# A minibinder against a peptidase A2 domain-containing protein

## The starting design

The target is a peptidase A2 domain-containing protein from the bacterial candidate phyla, and the sequence shown may be a single domain of it.

Target: MKFGYQKFLLGLQDPRKPLVARPLLPVYLVNGERRTRSPYYALLDSGADRIIFPADLAEELGIENIESGLLEPTVGVANQRTNVYFHRLAVQVAGSDRALPVDVGFSREIGLPLLGRSFFAHFKSVTFSEPKEEMELKN

Starting 72-residue binder: SPLDAEERAQVEELRSIVEAYSRLSGIDIEFQAFPPNVIIAPAEEFRDHPLVQEQFDAVEDAVYAFRARRAQ

Predicted starting complex, target first:
């Protein structure tokens, strides 16, 4: 599957910052029979170990309290100490019929959803073509 | 806090701009906000649409114009 990069605005308070094309992949989160209503764009990040989403999405999946998940101390996101609570879910890439079983961390302090190495492990390869601003996921 | 309120107001105005462009063109541009960050991208069903890049460029220009007005 091939996906073009998408534009990302970092920081609403600095109007001088440009929109930046990033490898943002549209995905659904799945919890049993519940799925997010729309796909969410998340950054493919080979520098991250885990899948981490903003806590605001948990309620849509029927998770009333993210603290019911497994707390992991310090995830290496932005070099900040943050509490991340892991729940066993699935992720579905937009345009795929496969729901991939994953642990998803929810954080109240993250502003960009991340698809780290635990996501990459489901694919034979993940390719980034910077000149084309394109990424490819191969099974 | 007052910063949170201003930030929320910016998000909603940006959302309104993006939604207006989607309505006028019939090519949906998604607006995904996790403040202070915003993602603006074509809706999945329009990702490969032949005019989607032109529409996205128009939305991007409108976002920059809005932000430039607020910086003054």
């Amino acid at each position: 599957m091939k996906f073009g990069y998408q534009k990302f605005l970092l920081g609403l308070q600095d109007p001088r910052k440009p929109l930046v094309a990033r490898p943002l992949l549209p995905v659904y989160l799945v919890n049993g029979e519940r799925r997010t209503r729309s796909p969410y764009y998340a950054l493919l990040d080979s520098g991250a170990d885990r899948i981490i989403f903003p806590a605001d999405l948990a309620e849509e999946l029927g998770i009333e309290n993210i603290e019911s998940g497994l707390l992991e101390p310090t995830v290496g996101v932005a070099n900040q100490r943050t509490n991340v609570y892991f729940h066993r879910l699935a992720v579905q890439v937009a345009g795929s019929d496969r729901a991939l079983p994953v642990d998803v961390g929810f954080s109240r302090e993250i502003g960009l959803p991340l698809l780290g190495r635990s996501f990459f492990a489901h694919f034979k390869s993940v390719t980034f073509s910077e000149p084309k601003e394109e990424m490819e996921l191969k099974n | 806090s007052p910063l949170d309120a201003e930030e929320r107001a910016q998000v909603e105005e940006l959302r309104s701009i993006v939604e207006a462009y989607s309505r006028l063109s019939g090519i949906d541009i998604e607006f995904q906000a996790f403040p202070p960050n915003v993602i603006i991208a074509p809706a999945e069903e329009f990702r490969d649409h032949p005019l989607v890049q032109e529409q996205f460029d128009a939305v991007e220009d409108a976002v920059y114009a809005f932000r430039a007005r607020r910086a003054q």

All structures and binding outcomes here are computed, with no experimental measurement behind them.

The binder's strand 2 pairs with a target strand, Val38 and Ile40 forming backbone hydrogen bonds to target Leu9 and Lys7. Binder Ile39 packs against target Phe8, Leu24 and Tyr41. From strand 1, Gln32 meets target Tyr40 and Tyr41, and Phe34 lies near target Pro54 and Pro113. Helix 2 runs along the target from Lys7 to Leu19, while helix 1 touches target Leu12. Each mutant is built on the current lead, initially this design, and compared with it.

## Strand 1 and helix 1

If the binder takes on Phe34Tyr, its engagement with the target will likely be enhanced. The strand 1 ring keeps target Pro54, Gly111 and Pro113 but gives up Tyr40 and Leu57, while binder Ile39 gains target Leu112. Aromatic rings stack well on proline, although no new hydrogen bond explains the hydroxyl's advantage. This mutant becomes the lead.

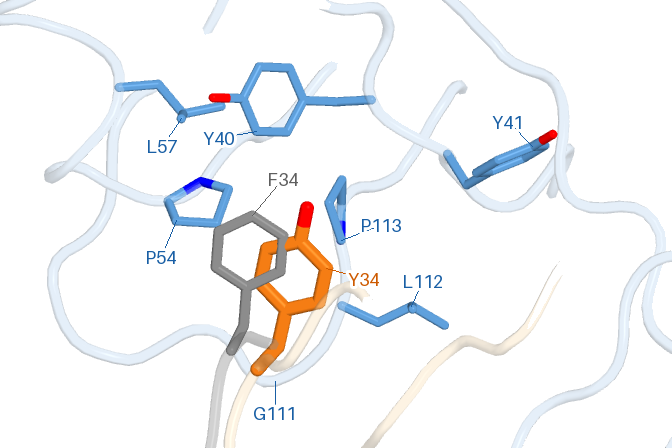
Phe34Tyr near target Pro54, Gly111 and Pro113, with the old side chain gray, the new one orange and target residues blue. The close-ups each come from a single predicted structure, whose polar contacts are dashed; some don't hold up in repeat predictions, and the text doesn't count them.

Grafting Gln10Glu onto the current lead loosens its predicted grip. Gln10, in helix 1, only grazes target Leu12 and Gln13, and the mutant cannot be placed reliably. Such slight contacts do not explain the decline.

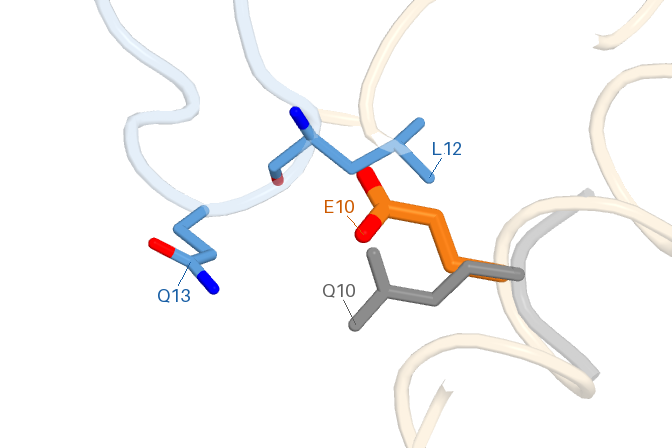
Gln10Glu with target Leu12 and Gln13.

The Tyr34Ile mutant is expected to be a weaker binder than the lead, and its position on the target is uncertain. Phenylalanine and tyrosine both cover target Pro54 and Pro113, so this patch probably prefers a flat ring to a shorter, branched side chain. Tyr34 stays.

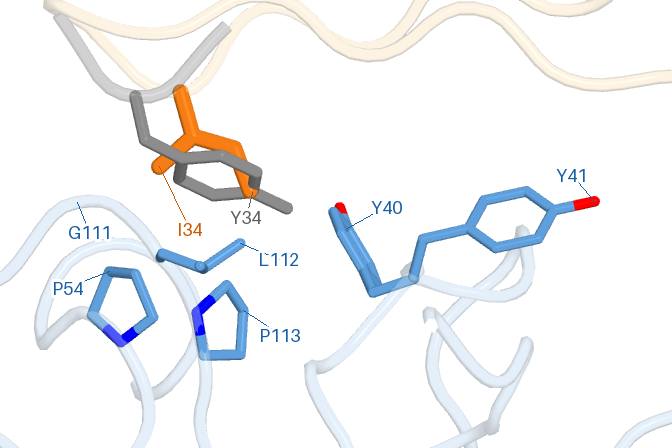
Tyr34Ile with target Pro54, Gly111, Leu112 and Pro113.

## Strand 2, helix 2 and the loops

With Ile40Glu + Tyr64Arg + Ala68Thr, engagement will likely be severely impaired, and no dependable complex emerges. In the lead, Ile40 pairs with target Lys7, Tyr64 rests on target Pro18 and Leu19, and Ala68 has no steady partner. Replacing hydrophobic residues with charged ones may be costly, but the effects cannot be separated.

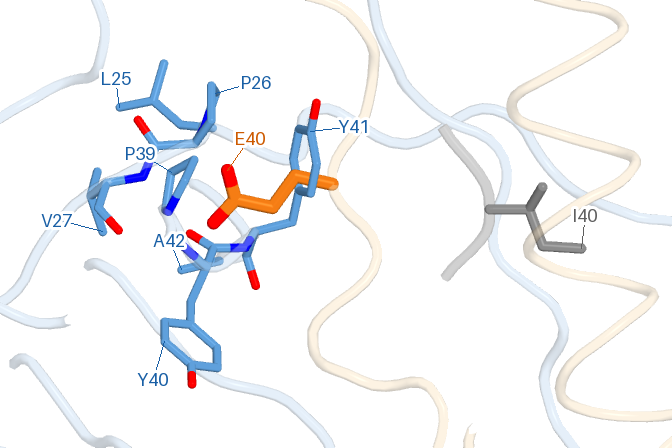
Ile40Glu, laid onto the earlier design's pose, with target Pro39, Tyr40 and Tyr41.

Adding Gln10Glu + Pro42Val + Glu60Gln improves the modelled grip. Glu10 still only brushes target Leu12. Pro42, in the loop after strand 2, made little contact, whereas Val42 forms a backbone hydrogen bond to target Gln6. Position 60 in helix 2 trades a salt bridge with target Lys7 and packing on Leu19 for packing on Pro18.

Unlike proline, valine has a backbone NH to donate, which may extend the strand pairing. Gln10Glu was unfavorable alone, so the gain probably arises elsewhere, though no substitution is isolated. All three are carried forward.

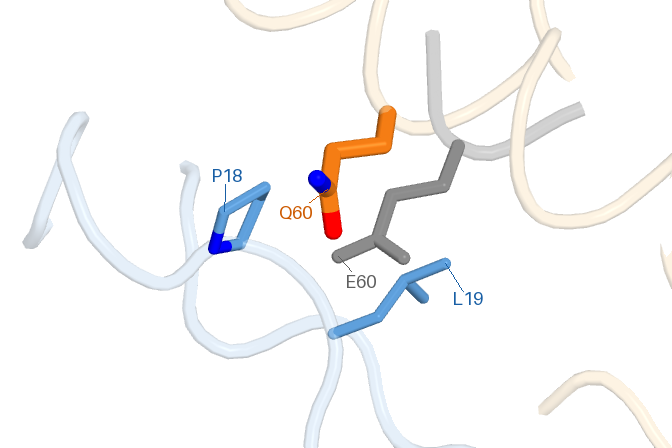
Glu60Gln with target Pro18 and Leu19, the old binder laid onto the new pose.

The Gln32Glu + Ala41Trp + Phe56Ser mutant is predicted to bind far more weakly and has no trustworthy pose. Gln32 hydrogen-bonds to the backbone of target Pro39 and Tyr41, Ala41 fits against target Gln6 and Tyr41, and Phe56 covers target Lys7 and Leu19. A lost amide donor, crowding by tryptophan or the missing helix 2 ring could each be responsible.

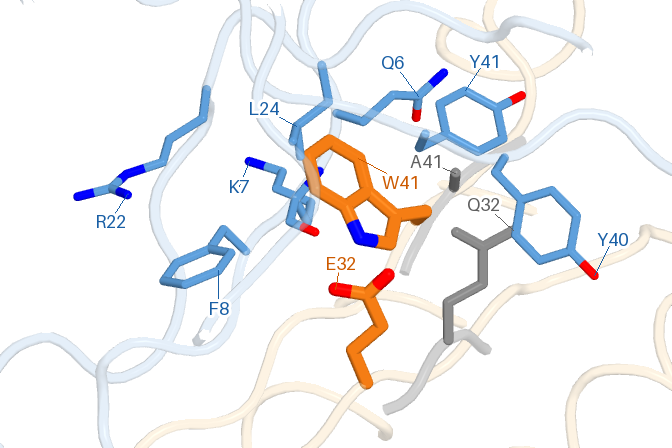
Gln32Glu and Ala41Trp, laid onto the earlier design's pose, with target Gln6, Tyr40 and Tyr41.

If the binder acquires Pro36Tyr + Gln60Glu, its engagement will likely be greatly enhanced. Position 36, in the loop between the strands, shifts from grazing target Leu9 and Leu12 to grazing Glu109 and Gly111. The restored Glu60 reaches beyond target Pro18 to Lys17 and Leu19, hydrogen-bonding to the Leu19 backbone. Binder Glu7 and Phe66 also gain target Leu12. A carboxylate plausibly suits this basic loop, but the credit cannot be divided. Both substitutions enter the lead.

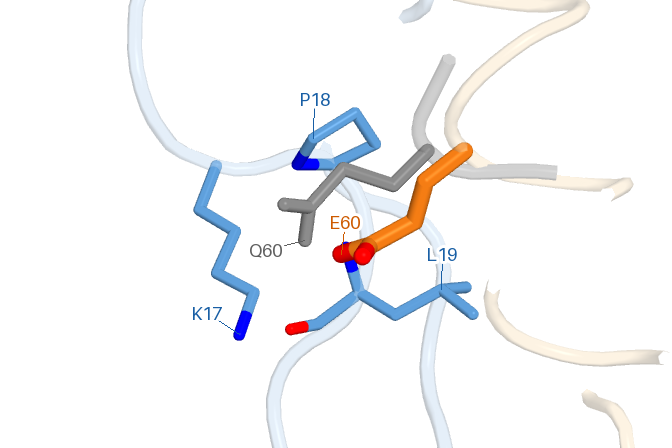
Gln60Glu with target Lys17, Pro18 and Leu19.

## The central strand and the periphery

Introducing Ile39Ala sharply loosens the computed grip. Ile39 sits in strand 2 against target Leu24, Tyr41 and Leu112, whereas alanine barely reaches target Lys7 and Leu24. Binder Arg47 also loses a salt bridge with target Glu133. A methyl group probably leaves this hydrophobic hollow underfilled.

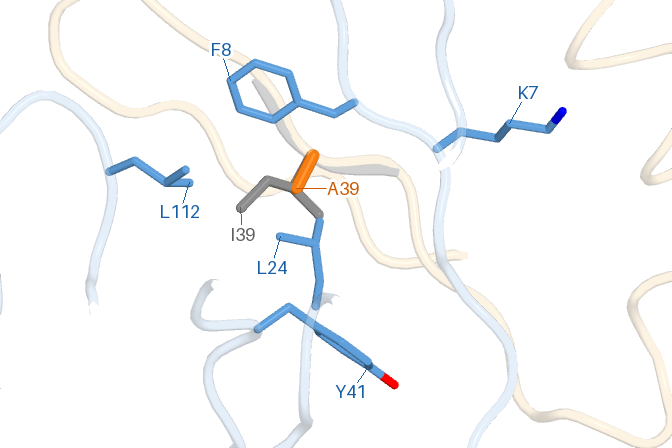
Ile39Ala with target Phe8, Leu24, Tyr41 and Leu112.

The Glu7Asp + Ile39Ala + Arg67Glu mutant is a much weaker predicted binder. Asp7 in helix 1 loses the packing on target Leu12 and the hydrogen bond to Gln13, and Ala39 again falls short of the hollow. Glu67 in helix 2 still touches target Pro15 but cannot donate arginine's hydrogen bonds to the backbone of target Leu12, Asp14 and Arg16. Since Ile39Ala alone is so damaging, the cost of the others remains unknown.

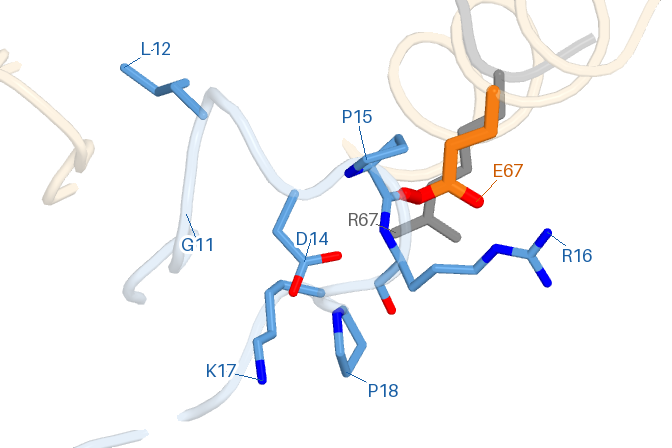
Arg67Glu with the target loop from Gly11 to Pro18.

With Glu44Met, engagement will likely be heavily impaired, and the model finds no reliable placement. Glu44, in the loop after strand 2, hardly touches target Gly4, so its contacts do not account for the result. An exposed hydrophobic side chain may suit this loop poorly.

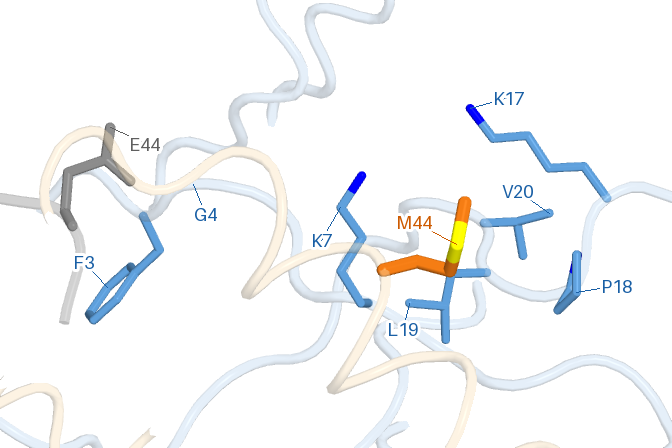
Glu44Met, laid onto the earlier design's pose, with target Phe3, Gly4 and Lys7.

Grafting on Glu6Asp greatly weakens the predicted grip. Neither residue has a steady target contact, and the changes elsewhere are small: binder Asn37 loses target Gly111, and Tyr34 gains target Leu112. Aspartate's lower helix propensity may unsettle helix 1, but the interface offers no clear explanation.

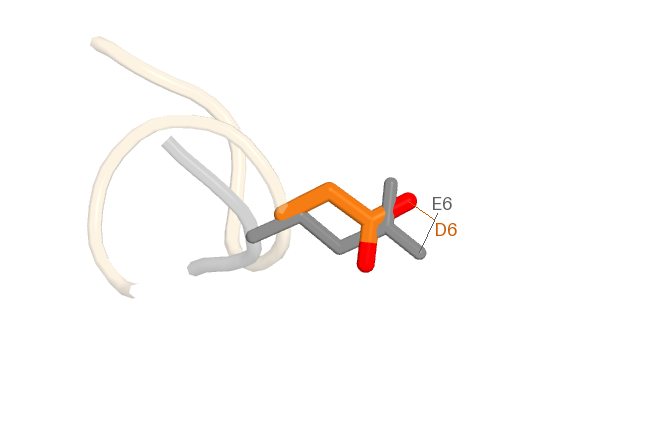
Glu6Asp, with no target residue close enough to be drawn.

The Tyr36Gln mutant is predicted to bind about as well as the lead. The tyrosine only skims target Glu109 and Gly111, and glutamine makes no lasting contact. The earlier large gain therefore probably owes more to Glu60, or to removing Pro36, than to the ring itself. The lead keeps Tyr36.

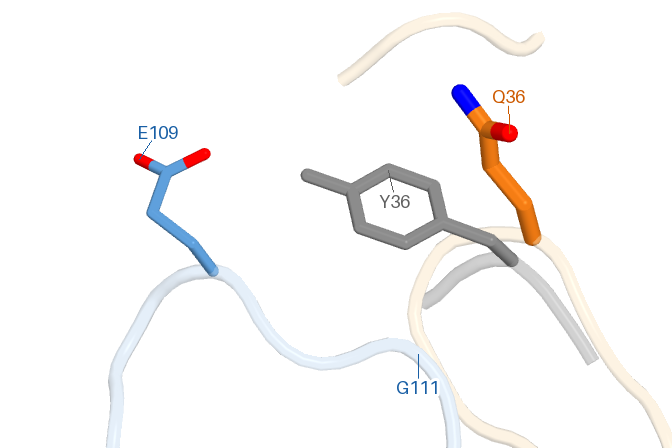
Tyr36Gln with target Glu109 and Gly111.

If the binder takes on Glu7Met + Glu44His + Phe56Trp, its engagement will likely be much reduced, with the pose left unresolved. Methionine cannot reproduce Glu7's hydrogen bond to target Gln13, and tryptophan may be too large for Phe56's place against target Lys7 and Leu19. Replacing Glu44 is again associated with a decline, though its share is unknown.

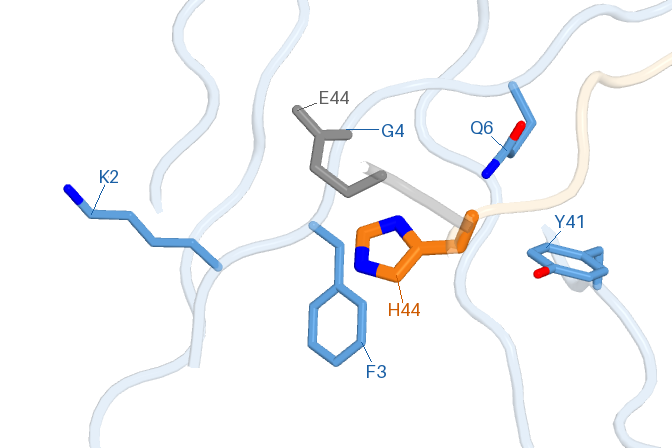
Glu44His, laid onto the earlier design's pose, with target Lys2, Phe3 and Gly4.

## Helix 2 and the loop between the strands

Placing Tyr64Arg on the lead greatly loosens its modelled grip. Tyr64 packs on target Pro18, while arginine finds no stable partner. Binder Glu60 also loses its contact with target Lys17 and its hydrogen bond to Leu19. A positive charge may be a poor match for a loop that already carries arginine and lysine.

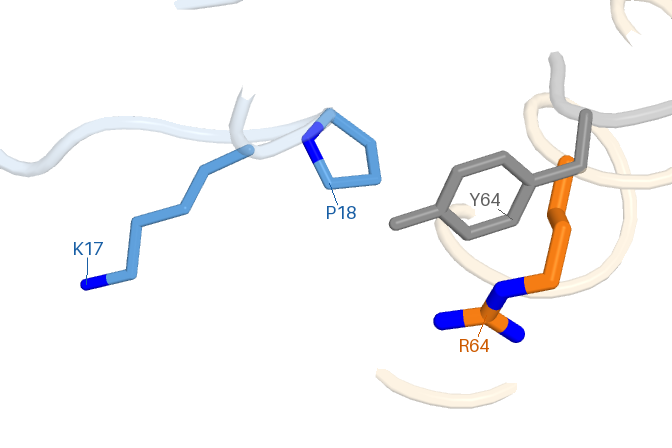
Tyr64Arg with target Lys17 and Pro18.

The Val59Asn + Arg70Glu mutant is expected to bind far more weakly and cannot be positioned with confidence. Val59 packs on target Leu19, whereas Arg70, near the end of helix 2, only brushes target Gln13. A polar amide against leucine is a plausible cause, but the charge reversal may contribute.

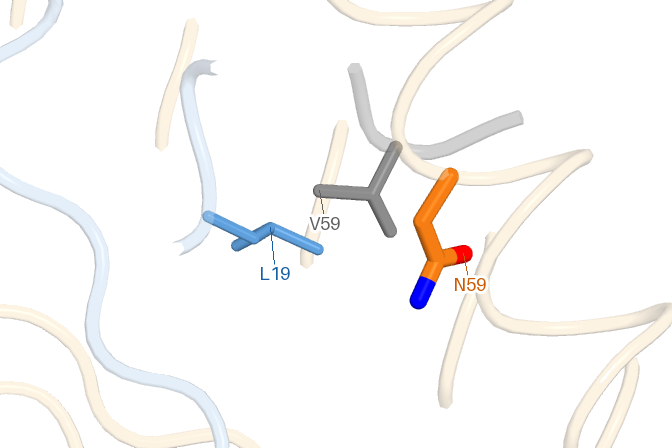
Val59Asn with target Leu19.

With Pro35Gly, engagement will likely be enhanced. Neither loop residue contacts the target steadily, but neighboring Tyr36 now packs on target Leu12, while binder Gln32 loses its packing on target Tyr41. Glycine's backbone freedom may let the turn settle more favorably. This mutant becomes the lead.

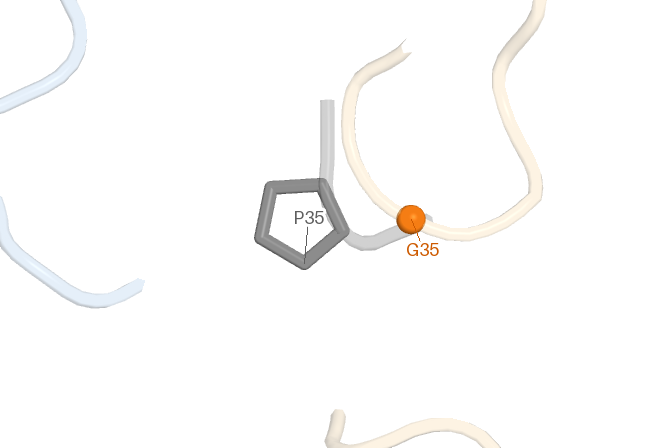
Pro35Gly, with no target residue close enough to be drawn.

Grafting Tyr64Arg onto this new lead loosens the predicted grip, though less drastically than before. Arginine now packs on target Pro18 and hydrogen-bonds to the backbone of target Arg16. However, binder Arg67 loses its own bond to that residue, Glu60 loses packing on target Lys17, and Phe66 leaves target Leu12. The new contact seems to come at its neighbors' expense.

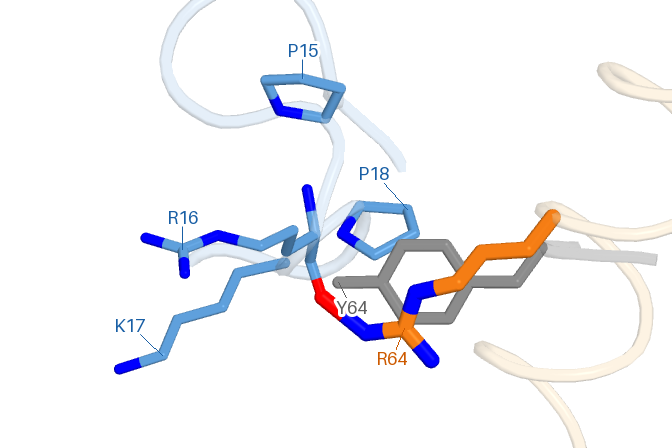
Tyr64Arg with target Pro15, Arg16, Lys17 and Pro18.

The Tyr64Val mutant is a weaker predicted binder than the lead. Valine scarcely reaches target Pro15 and Pro18, the salt bridge from binder Glu60 to target Lys17 disappears, and binder Tyr36 and Phe66 lose target Leu12. Because valine is uncharged, charge alone cannot explain the results at this position. Loss of the ring against target Pro18 fits both replacements.

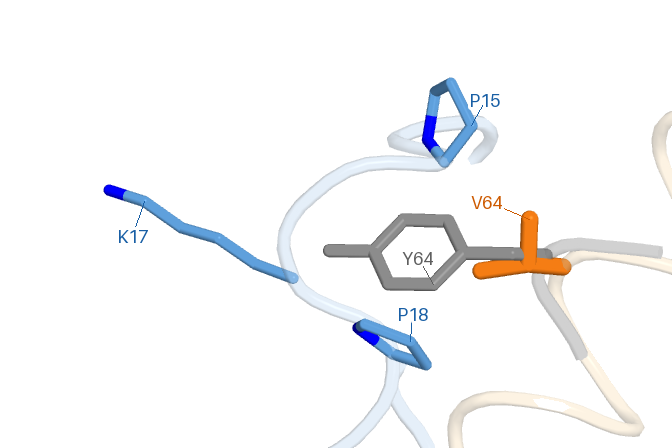
Tyr64Val with target Pro15, Lys17 and Pro18.

## The final design

The best design carries Gln10Glu + Phe34Tyr + Pro35Gly + Pro36Tyr + Pro42Val, with Glu60 back as it began. It is predicted to bind far better than the starting design, and its interface is modelled with confidence.

Final sequence: SPLDAEERAEVEELRSIVEAYSRLSGIDIEFQAYGYNVIIAVAEEFRDHPLVQEQFDAVEDAVYAFRARRAQ

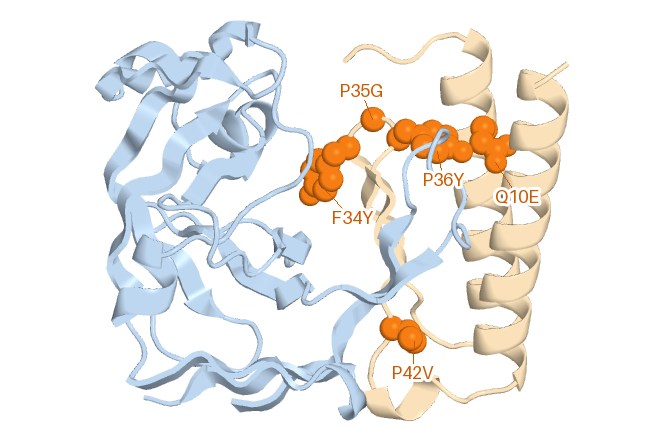
The final complex, with the target pale blue, the binder pale orange and side chains that differ from the start as orange spheres.

## What the target wants

The predictions favor a binder strand, residues 38 to 42, paired with target Gln6 to Leu9, with a bulky hydrophobic residue such as Ile39 against target Leu24, Tyr41 and Leu112. They favor aromatic rings on the target's prolines: Tyr34 on Pro54 and Pro113, and Tyr64 on Pro18. Glycine is preferred to proline at binder position 35, while position 36 accepts tyrosine or glutamine in the design tested.

Other preferences rest on modelled contacts and combined substitutions, so they are less certain. These are an acidic Glu60 beside target Lys17, hydrophobic Phe56 and Val59 over target Leu19, a small Ala41, a backbone donor at position 42, and Gln32 and Arg67 bonding to the target's backbone.

The predictions argue against shrinking Ile39, putting isoleucine at position 34, or putting arginine or valine at position 64. They also disfavor Glu6Asp, Glu44Met and Gln10Glu on its own, so a position with little target contact should not be assumed free to change.